Mutating a nanobody against a DUF7716 domain

A protein surface that mixes charged and greasy groups poses a chemical problem. Covering a hydrophobic side chain releases water favorably, but covering a carboxylate strips away water that something must replace. Our site was such a mixture, with acidic loops lying beside aromatic and aliphatic residues. It belonged to the DUF7716 domain-containing protein of Paracoccus siganidrum, and the binder was a nanobody of 125 residues.

The target sequence: MMTLRKALDQFEDLTWSDAIFIDRRQPINMDTVCLIHDPDDVEDEKVDLPDVAIELGFDYLMDVQSLQSICLNMREQMPDAKVEDIFRAFLFYLKNDAFIVIQ

The starting nanobody: QVQLQESGGGLVQAGGSLRLSCAASGRGFSRMRVGWFRQAPGKEREFVATISHLNDVTYYTDSVKGRFTISRDNAKNTVYLQMNSLKPDDTAVYYCAANPHATGDYSPGGSYDYWGQGTQVTVSS

In silico complex, binder last:
């Protein structure tokens, strides 16, 4: 597990086929704890969550591909983007189901 | 991984209503953006409506705003399209589609990975 800050800062290093799980009942910030795990590692298909996510009380947030796409899109618009800028793009995506547009 | 089945199409008079259902089998449907598309004979397939997986953000093409409503019931693995005030121009095969990934499109009419086989909606005068 890692913080959301670390996941956003090192998004290129994340395993493409994994997904991100968090406690979605808590506010999302840069200290949010992320489980990064194979979303298909499921023993009971009816539950549709890995056992480790169930044990933590975590729910699916998004796949790593989507996180990486959000981060790459932000860097294309702002090549010197800092992790705080990427976090803003990530929050925008969660709220709007769309990539942020910087003018 | 996910198989989609549309139902609820049929023949209806102008001004009438229909509700389409998109039922999913397989894993991960509750985690996907789901969209409805339609294709009339001789025309390109066009975006109708979409609903997000996370906070149920919805988008509609302009010609259906105020008349159509997309909704989802994750307990039933089903997405609905309620179509009211139907017009002959709404006649088409309606397709359900699902996408697990960020599309990068401010308009949610982007790429979709999984498609149903379609259901015919015919609106008579």
């Amino acid at each position: 597990m890692m913080t959301l800050r670390k996941a956003l800062d090192q998004f290129e290093d994340l395993t493409w086929s994994d997904a991100i799980f968090i406690d979605r009942r808590q506010p999302i910030n840069m200290d949010t704890v992320c489980l990064i795990h194979d979303p298909d590692d499921v023993e009971d298909e009816k539950v549709d969550l890995p056992d480790v996510a169930i044990e933590l009380g975590f729910d699916y947030l998004m796949d790593v591909q989507s996180l990486q796409s959000i981060c790459l899109n932000m860097r294309e618009q702002m090549p010197d983007a800092k992790v705080e800028d990427i976090f803003r793009a990530f929050l925008f995506y969660l709220k709007n189901d769309a990539f942020i547009v910087i003018q | 991984q996910v198989q989609l089945q549309e139902s609820g199409g049929g023949l209806v008079q102008a001004g009438g209503s229909l509700r389409l259902s998109c039922a999913a089998s397989g894993r991960g449907f509750s985690r996907m953006r789901v969209g409805w598309f339609r294709q009339a004979p001789g025309k390109e397939r066009e975006f109708v409506a979409t609903i997000s997986h996370l906070n149920d953000v919805t988008y509609y093409t302009d010609s259906v705003k105020g008349r159509f409503t997309i909704s989802r019931d994750n307990a039933k693995n089903t997405v609905y399209l309620q179509m009211n005030s139907l017009k002959p121009d709404d006649t088409a095969v309606y397709y359900c589609a699902a996408n697990p990934h960020a599309t990068g499109d401010y308009s949610p009419g982007g790429s979709y990975d999984y498609w149903g086989q379609g259901t015919q909606v015919t609106v008579s005068s």

Every structure and binding effect here came from computation, and none was measured. Residues are numbered sequentially along each chain, without an antibody numbering scheme. All mutations were in the binder's three recognition loops, CDR1, CDR2 and CDR3, and each variant was compared with the running best, initially the starting design.

Variant 1. We begin with R31L in CDR1 and D105I in CDR3. R31 formed a salt bridge with target D48 and lay against target Y60, while D105 had no lasting contact. With these mutations, the complex was predicted to form far less readily, and the starting design stayed. The variant could not be placed reliably on the target. Leucine cannot pair with a carboxylate, so the missing charge was a plausible cause, although D105I may have contributed.

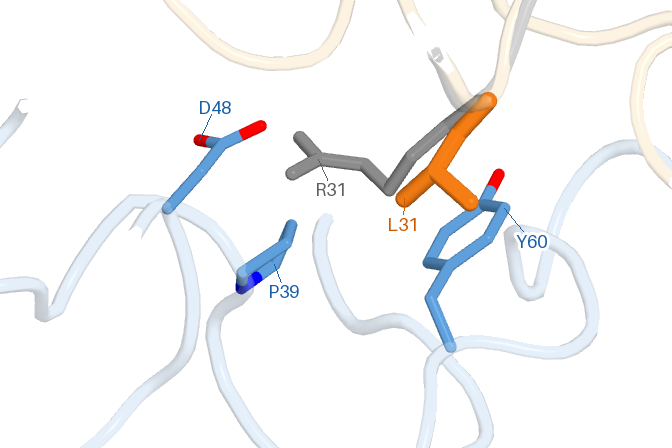
R31L near target P39, D48 and Y60, with the variant laid onto the earlier pose, the old side chain gray, the new one orange and target residues blue. Here and below, any dashes link polar atoms that lie close in one sampled model; some don't hold up in repeat predictions, and the text doesn't count them.

Variant 2. Next came N55W in CDR2 and G104V in CDR3. N55 hydrogen-bonded to the backbone of target L94, and G104 only grazed target F99. When binding was modelled, the result was a loss relative to the running best, and both mutations were dropped. No trustworthy pose emerged. Each added bulk, and tryptophan may have been a poor substitute for a small amide bonding to the target's backbone.

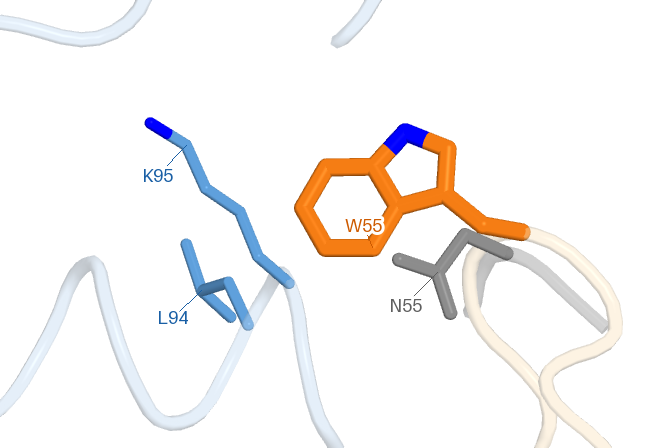
N55W beside target L94 and K95, with the variant laid onto the earlier pose.

Variant 3. This combined S30T in CDR1 with H101L and A102L in CDR3. S30 brushed target D48, and H101 hydrogen-bonded to target D63 and Q65. A102 bonded through its backbone to target S66 and nestled against S66, Y93 and F99. The predicted consequence was weakened binding, so nothing was kept. The binding geometry was uncertain, but leucine lacks histidine's polar groups and might have crowded the space that alanine occupied.

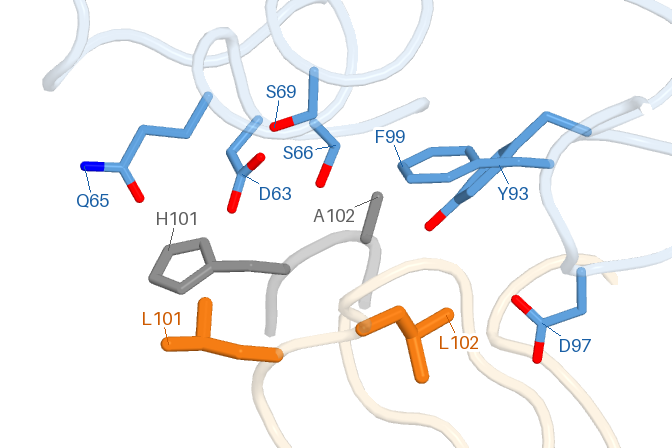
A102L and H101L among target D63, Q65, S66, Y93 and F99.

Variant 4. Here the mutations were G28S and R33K in CDR1, and G104T in CDR3. The G28 backbone hydrogen-bonded to target D48, R33 paired with target D97, and G104 skimmed target F99. Swapped into the running best, they severely impaired predicted binding and were discarded. The model found no dependable placement. Lysine kept the charge but lacked arginine's flat array of hydrogen-bond donors; replacing either flexible glycine could also have mattered.

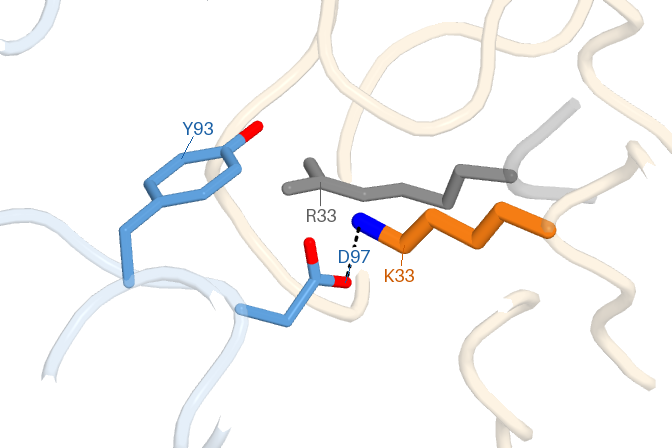
R33K near target Y93 and D97.

Variant 5. This paired S52G in CDR2 with T103L in CDR3. S52 rested against target D97, and T103 had only a glancing contact with target F99. The computed effect was favorable for binding, and this became the running best. Both new residues made only faint contact with the same partners. Elsewhere, binder R27 gained a hydrogen bond to the backbone of target P39, while binder H53 left target Y60. Removing the serine may have made room around D97, but the contacts did not clearly explain the gain.

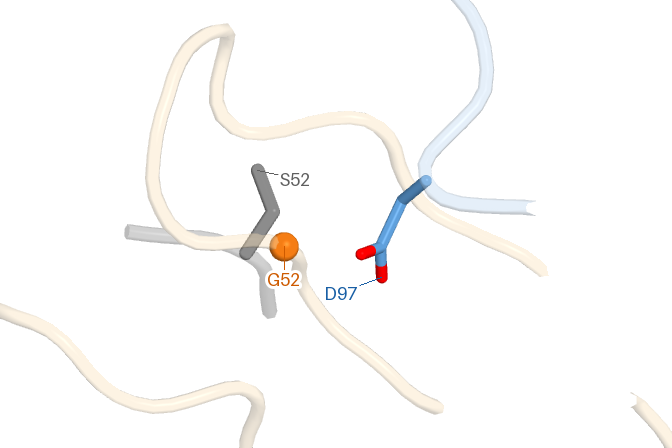
S52G next to target D97.

Variant 6. Now take G28R in CDR1 and D56G in CDR2. In the running best, G28 only just reached target D48, and D56 had no stable partner. The pair was classed as affinity-enhancing in the prediction and was carried forward. R28 formed salt bridges with target D40 and D48 and a hydrogen bond to the P39 backbone. Binder R27 gave up target P39 and D40 and paired with E45, while G56 lay lightly against target D97. Both mutations made the binder more positive, which probably suited this acidic surface, though their shares could not be separated.

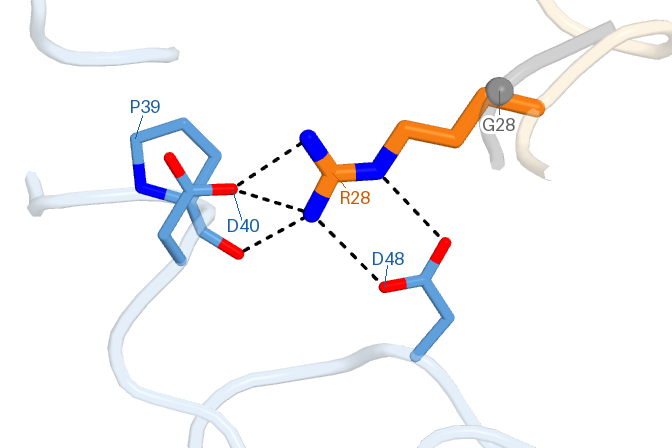
G28R with target P39, D40 and D48.

Variant 7. R28G and R31Y both fell in CDR1. R28 engaged target P39, D40 and D48, while R31 bound the side chain and backbone of D48 and leaned on Y60. With both replaced, the complex was expected to form less readily, so variant 6 remained the running best. G28 made a backbone hydrogen bond to D48, and Y31 lay against D48 and Y60. Binder R27 swung back to target P39 and D40 at the expense of E45. Apparently neither that shift nor the aromatic contact made up for the lost charges.

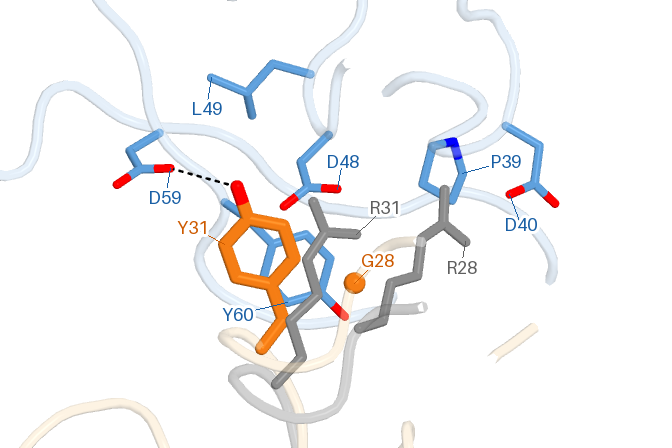
R31Y and R28G near target P39, D40, D48 and Y60.

Variant 8. R31L was tried with G104D in CDR3. R31 held target D48 and Y60, and G104 sat at the fringe of target F99. Modelled binding showed a large loss relative to the running best, and the pair was dropped. L31 kept only Y60, and D104 loosely approached target N73 and F99. Binder R27 and R28 also lost their salt bridges to D48. This suggested that the CDR1 arginines worked as a group, although adding an acid opposite an acidic target may have hurt too.

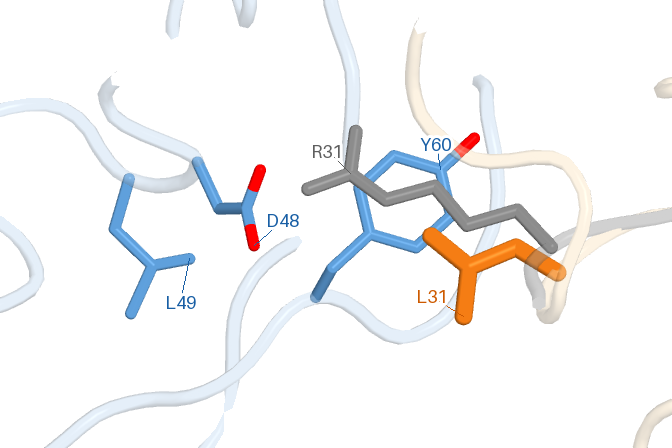
R31L near target D48, L49 and Y60.

Variant 9. This joined R31T in CDR1 to P100V in CDR3. R31 again started on target D48 and Y60, and P100 grazed target D63. The predicted consequence was greatly weakened binding, leaving the running best unchanged. T31 retained only Y60, V100 brushed target Y60, D63 and S66, and binder R28 lost its bonds to target P39 and D40. Aromatic, aliphatic and now polar replacements at position 31 had all kept Y60 without the salt bridge, pointing to charge as the missing ingredient. None, however, was tested alone.

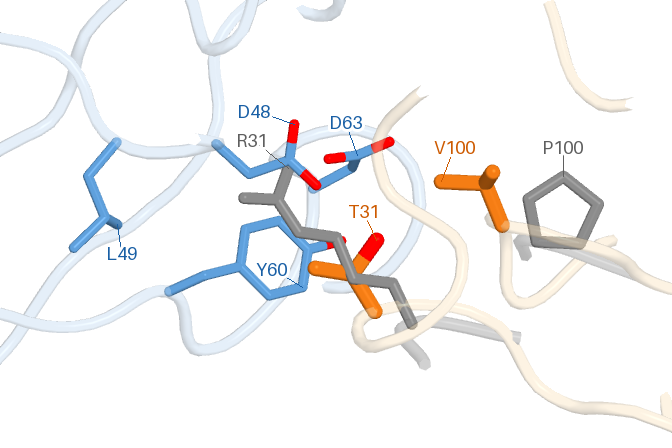
R31T and P100V with target D48, L49, Y60 and D63.

Variant 10. The mutations were R28Y in CDR1 and L54H in CDR2. R28 bound target P39, D40 and D48, while L54 sat against target L61, Y93 and L94. Introduced into the running best, they sharply impaired computed binding and were set aside. No reliable complex was obtained. The variant may have suffered twice, losing a charge beside the acids and putting a polar ring on a hydrophobic patch.

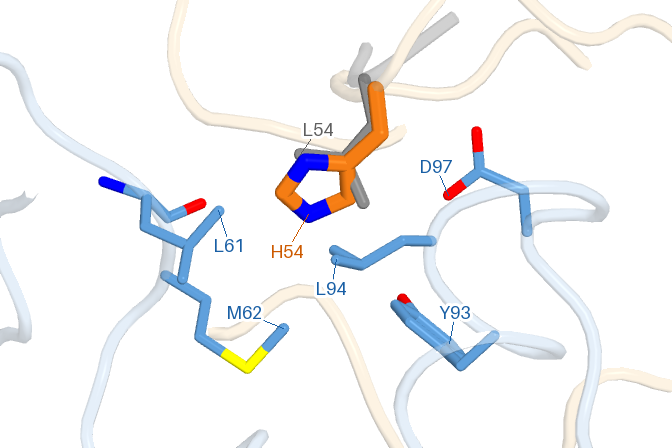
L54H among target L61, M62, Y93, L94 and D97.

Variant 11. Here V57I in CDR2 accompanied L103R in CDR3. V57 contacted target N96 and D97, and L103 lightly touched target Y93. The predicted effect was favorable for binding, and this variant took over as the running best. I57 contacted only N96, and R103 skimmed target S69 and F99. Elsewhere, binder R33 gained a salt bridge to target D97, binder N55 bonded to the target K95 backbone, and binder R28 settled against target P39. The benefit may have been indirect or electrostatic, since neither new side chain gained a firm contact.

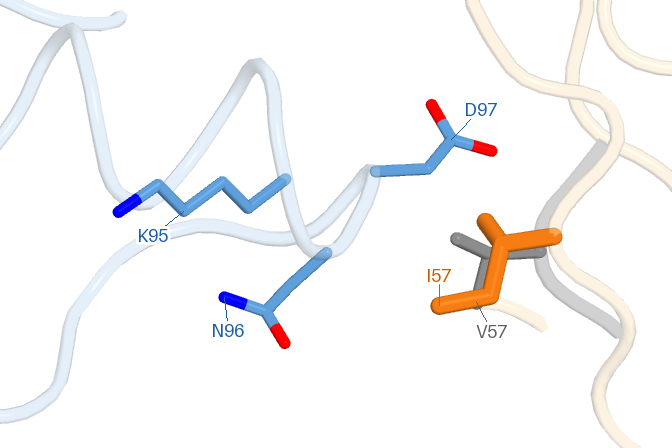
V57I beside target K95, N96 and D97.

Variant 12. R103L and S111G were both in CDR3. R103 had slight contact with target S69 and F99, and S111 had no persistent contact. The prediction classed the pair as affinity-reducing, so variant 11 stayed. The L103 backbone and binder R33 gained hydrogen bonds to target Y93, while G111 remained uninvolved. However, binder H101, A102 and Y106 lost contacts with target D63, S69 and Y93, respectively. CDR3 appeared to have shifted, and either mutation could have been responsible.

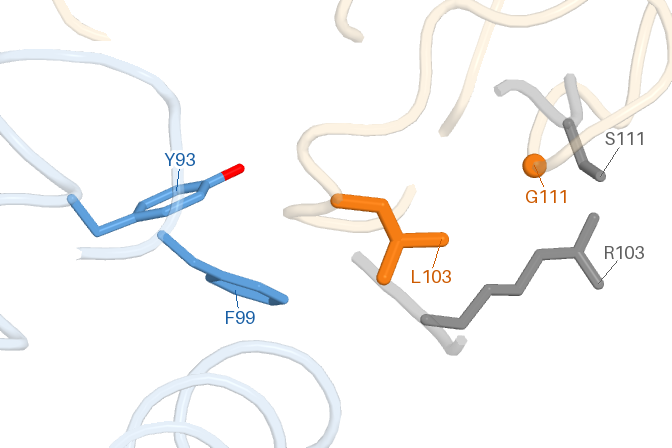
R103L and S111G with target Y93 and F99, the old binder laid onto the new pose.

Variant 13. This combined L54M and Y59N in CDR2 with R103F in CDR3. L54 lay against target L61, Y93 and L94, with a backbone bond to R24. Y59 rested on target N96 and bonded to its backbone, and R103 grazed target S69 and F99. With these mutations, the complex was predicted to form much less readily, and none was retained. M54 kept L61 and L94 but lost Y93 and R24, N59 scarcely reached N96, and F103 only brushed Y93 and F99. Binder Y106 also left Y93. Leucine's branched shape and tyrosine's reach may both have been missed.

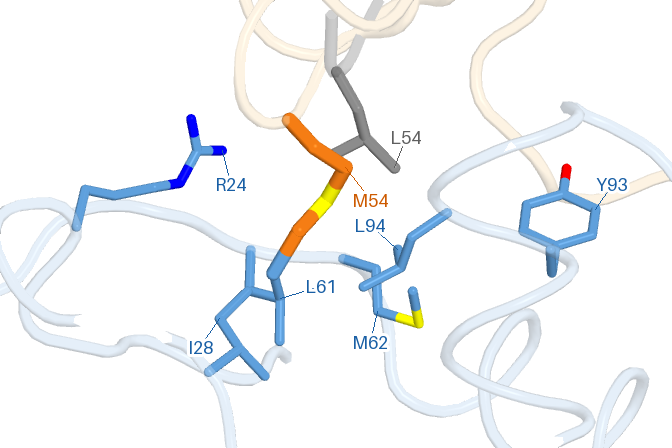
L54M among target R24, L61, M62, Y93 and L94.

Variant 14. Y59V in CDR2 came with Y106Q in CDR3. Y59 engaged target N96, while Y106 lay against target Y93, D97 and F99 and hydrogen-bonded to D97. In the model, binding showed a loss relative to the running best, and the pair was rejected. V59 had no steady partner. Q106 touched target Y93, A98 and F99 but lost D97. Like asparagine before it, valine was probably too short at position 59, though the loss of the other tyrosine could also have counted.

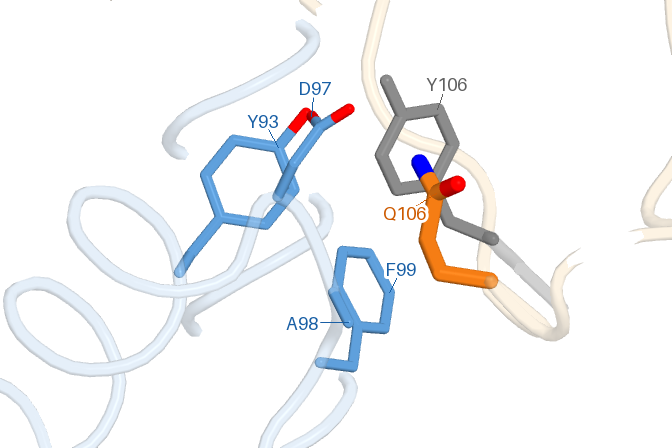
Y106Q with target Y93, D97, A98 and F99.

Variant 15. The mutations were I57V in CDR2, and N99T and R103L in CDR3. I57 touched target N96, N99 had no regular contact, and R103 skimmed target S69 and F99. The predicted consequence was strengthened binding, and this became the running best. The backbones of binder H53, L54 and V57 gained hydrogen bonds to target D97, which lost its salt bridge with binder R33. R33 and the L103 backbone bonded to target Y93. With both reversions, this design differed from variant 6 only by N99T. T99 made no steady contact itself, so it may have acted by shaping the loops.

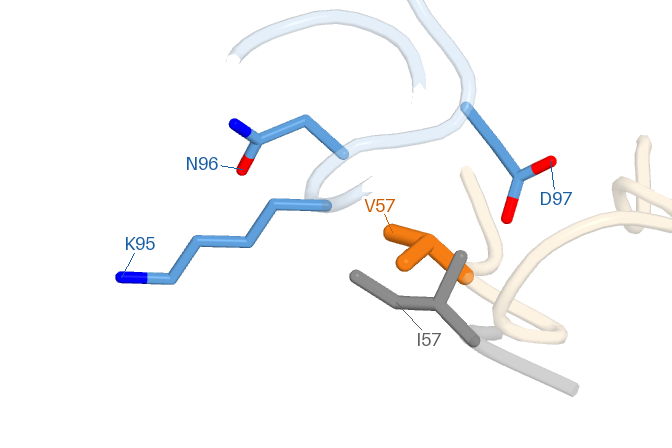
I57V beside target K95, N96 and D97.

Variant 16. This paired R28L in CDR1 with N55T in CDR2. R28 engaged target P39, D40 and D48. N55 lay against target K95, bonded to its backbone, and used its own backbone to bind target D97. Swapped into the running best, the pair greatly impaired predicted binding and was dropped. L28 merely touched D48, and T55 hydrogen-bonded to D97 but lost K95. Binder R31 lost its salt bridge, and binder R33 and H53 lost their bonds to target Y93 and D97. The disruption seemed to spread through both polar networks.

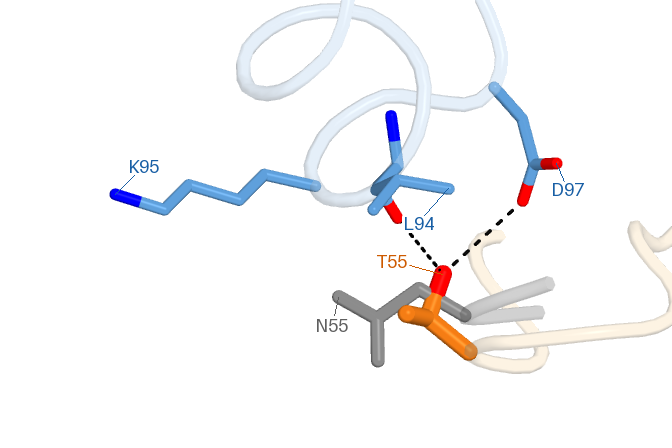
N55T near target L94, K95 and D97.

Variant 17. R28Y and R33N in CDR1 came with G104Q in CDR3. R28 held target P39, D40 and D48, R33 bonded to target Y93 and the D97 backbone, and G104 brushed target A98 and F99. The computed effect was unfavorable for binding, so the running best stood. Y28 hydrogen-bonded to D40 and touched D48, N33 hardly reached Y93 or D97, and Q104 lay against F99. A neutral hydrogen bond was probably a poor exchange for salt bridges, and asparagine appeared too short to stand in for R33.

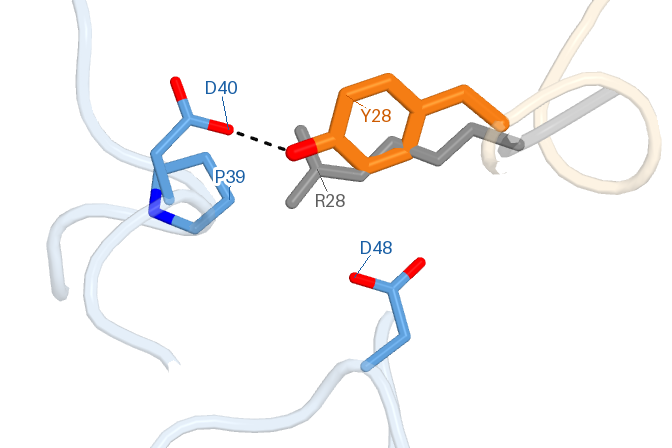
R28Y with target P39, D40 and D48.

The best design overall was variant 15, which carried G28R, S52G, D56G, N99T and T103L. It was predicted to bind far better than the start, with a confidently modelled interface.

Its sequence: QVQLQESGGGLVQAGGSLRLSCAASGRRFSRMRVGWFRQAPGKEREFVATIGHLNGVTYYTDSVKGRFTISRDNAKNTVYLQMNSLKPDDTAVYYCAATPHALGDYSPGGSYDYWGQGTQVTVSS

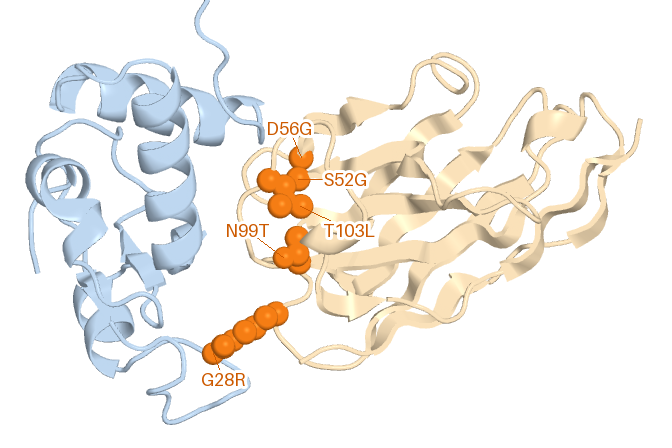
The final complex, with the target pale blue, the binder pale orange and side chains that differ from the start shown as orange spheres.

So what did this target want? Since mutations always came in groups, the lessons for single positions are inferences. The predictions favored arginines at binder positions 27, 28 and 31, facing target D40, E45 and D48. Around target D97, they favored a compact CDR2, with glycines at 52 and 56 and the backbone from 53 to 57 supplying hydrogen bonds. Binder L54 covered the hydrophobic patch of target L61, Y93 and L94, while binder N55, Y59 and R33 reached the backbone of target K95, N96 and D97.

In CDR3, the predictions favored polar H101 against target D63, small A102 against target S66, Y93 and F99, and threonine at 99. Position 103 was less clear, as both leucine and arginine appeared in improved designs. The changes to avoid, on this computed evidence, were neutral replacements for R28 or R31, shorter side chains at 33 or 59, and substitutions for L54 or N55. Every variant that replaced G104 was also predicted to bind worse, though always alongside another plausible cause.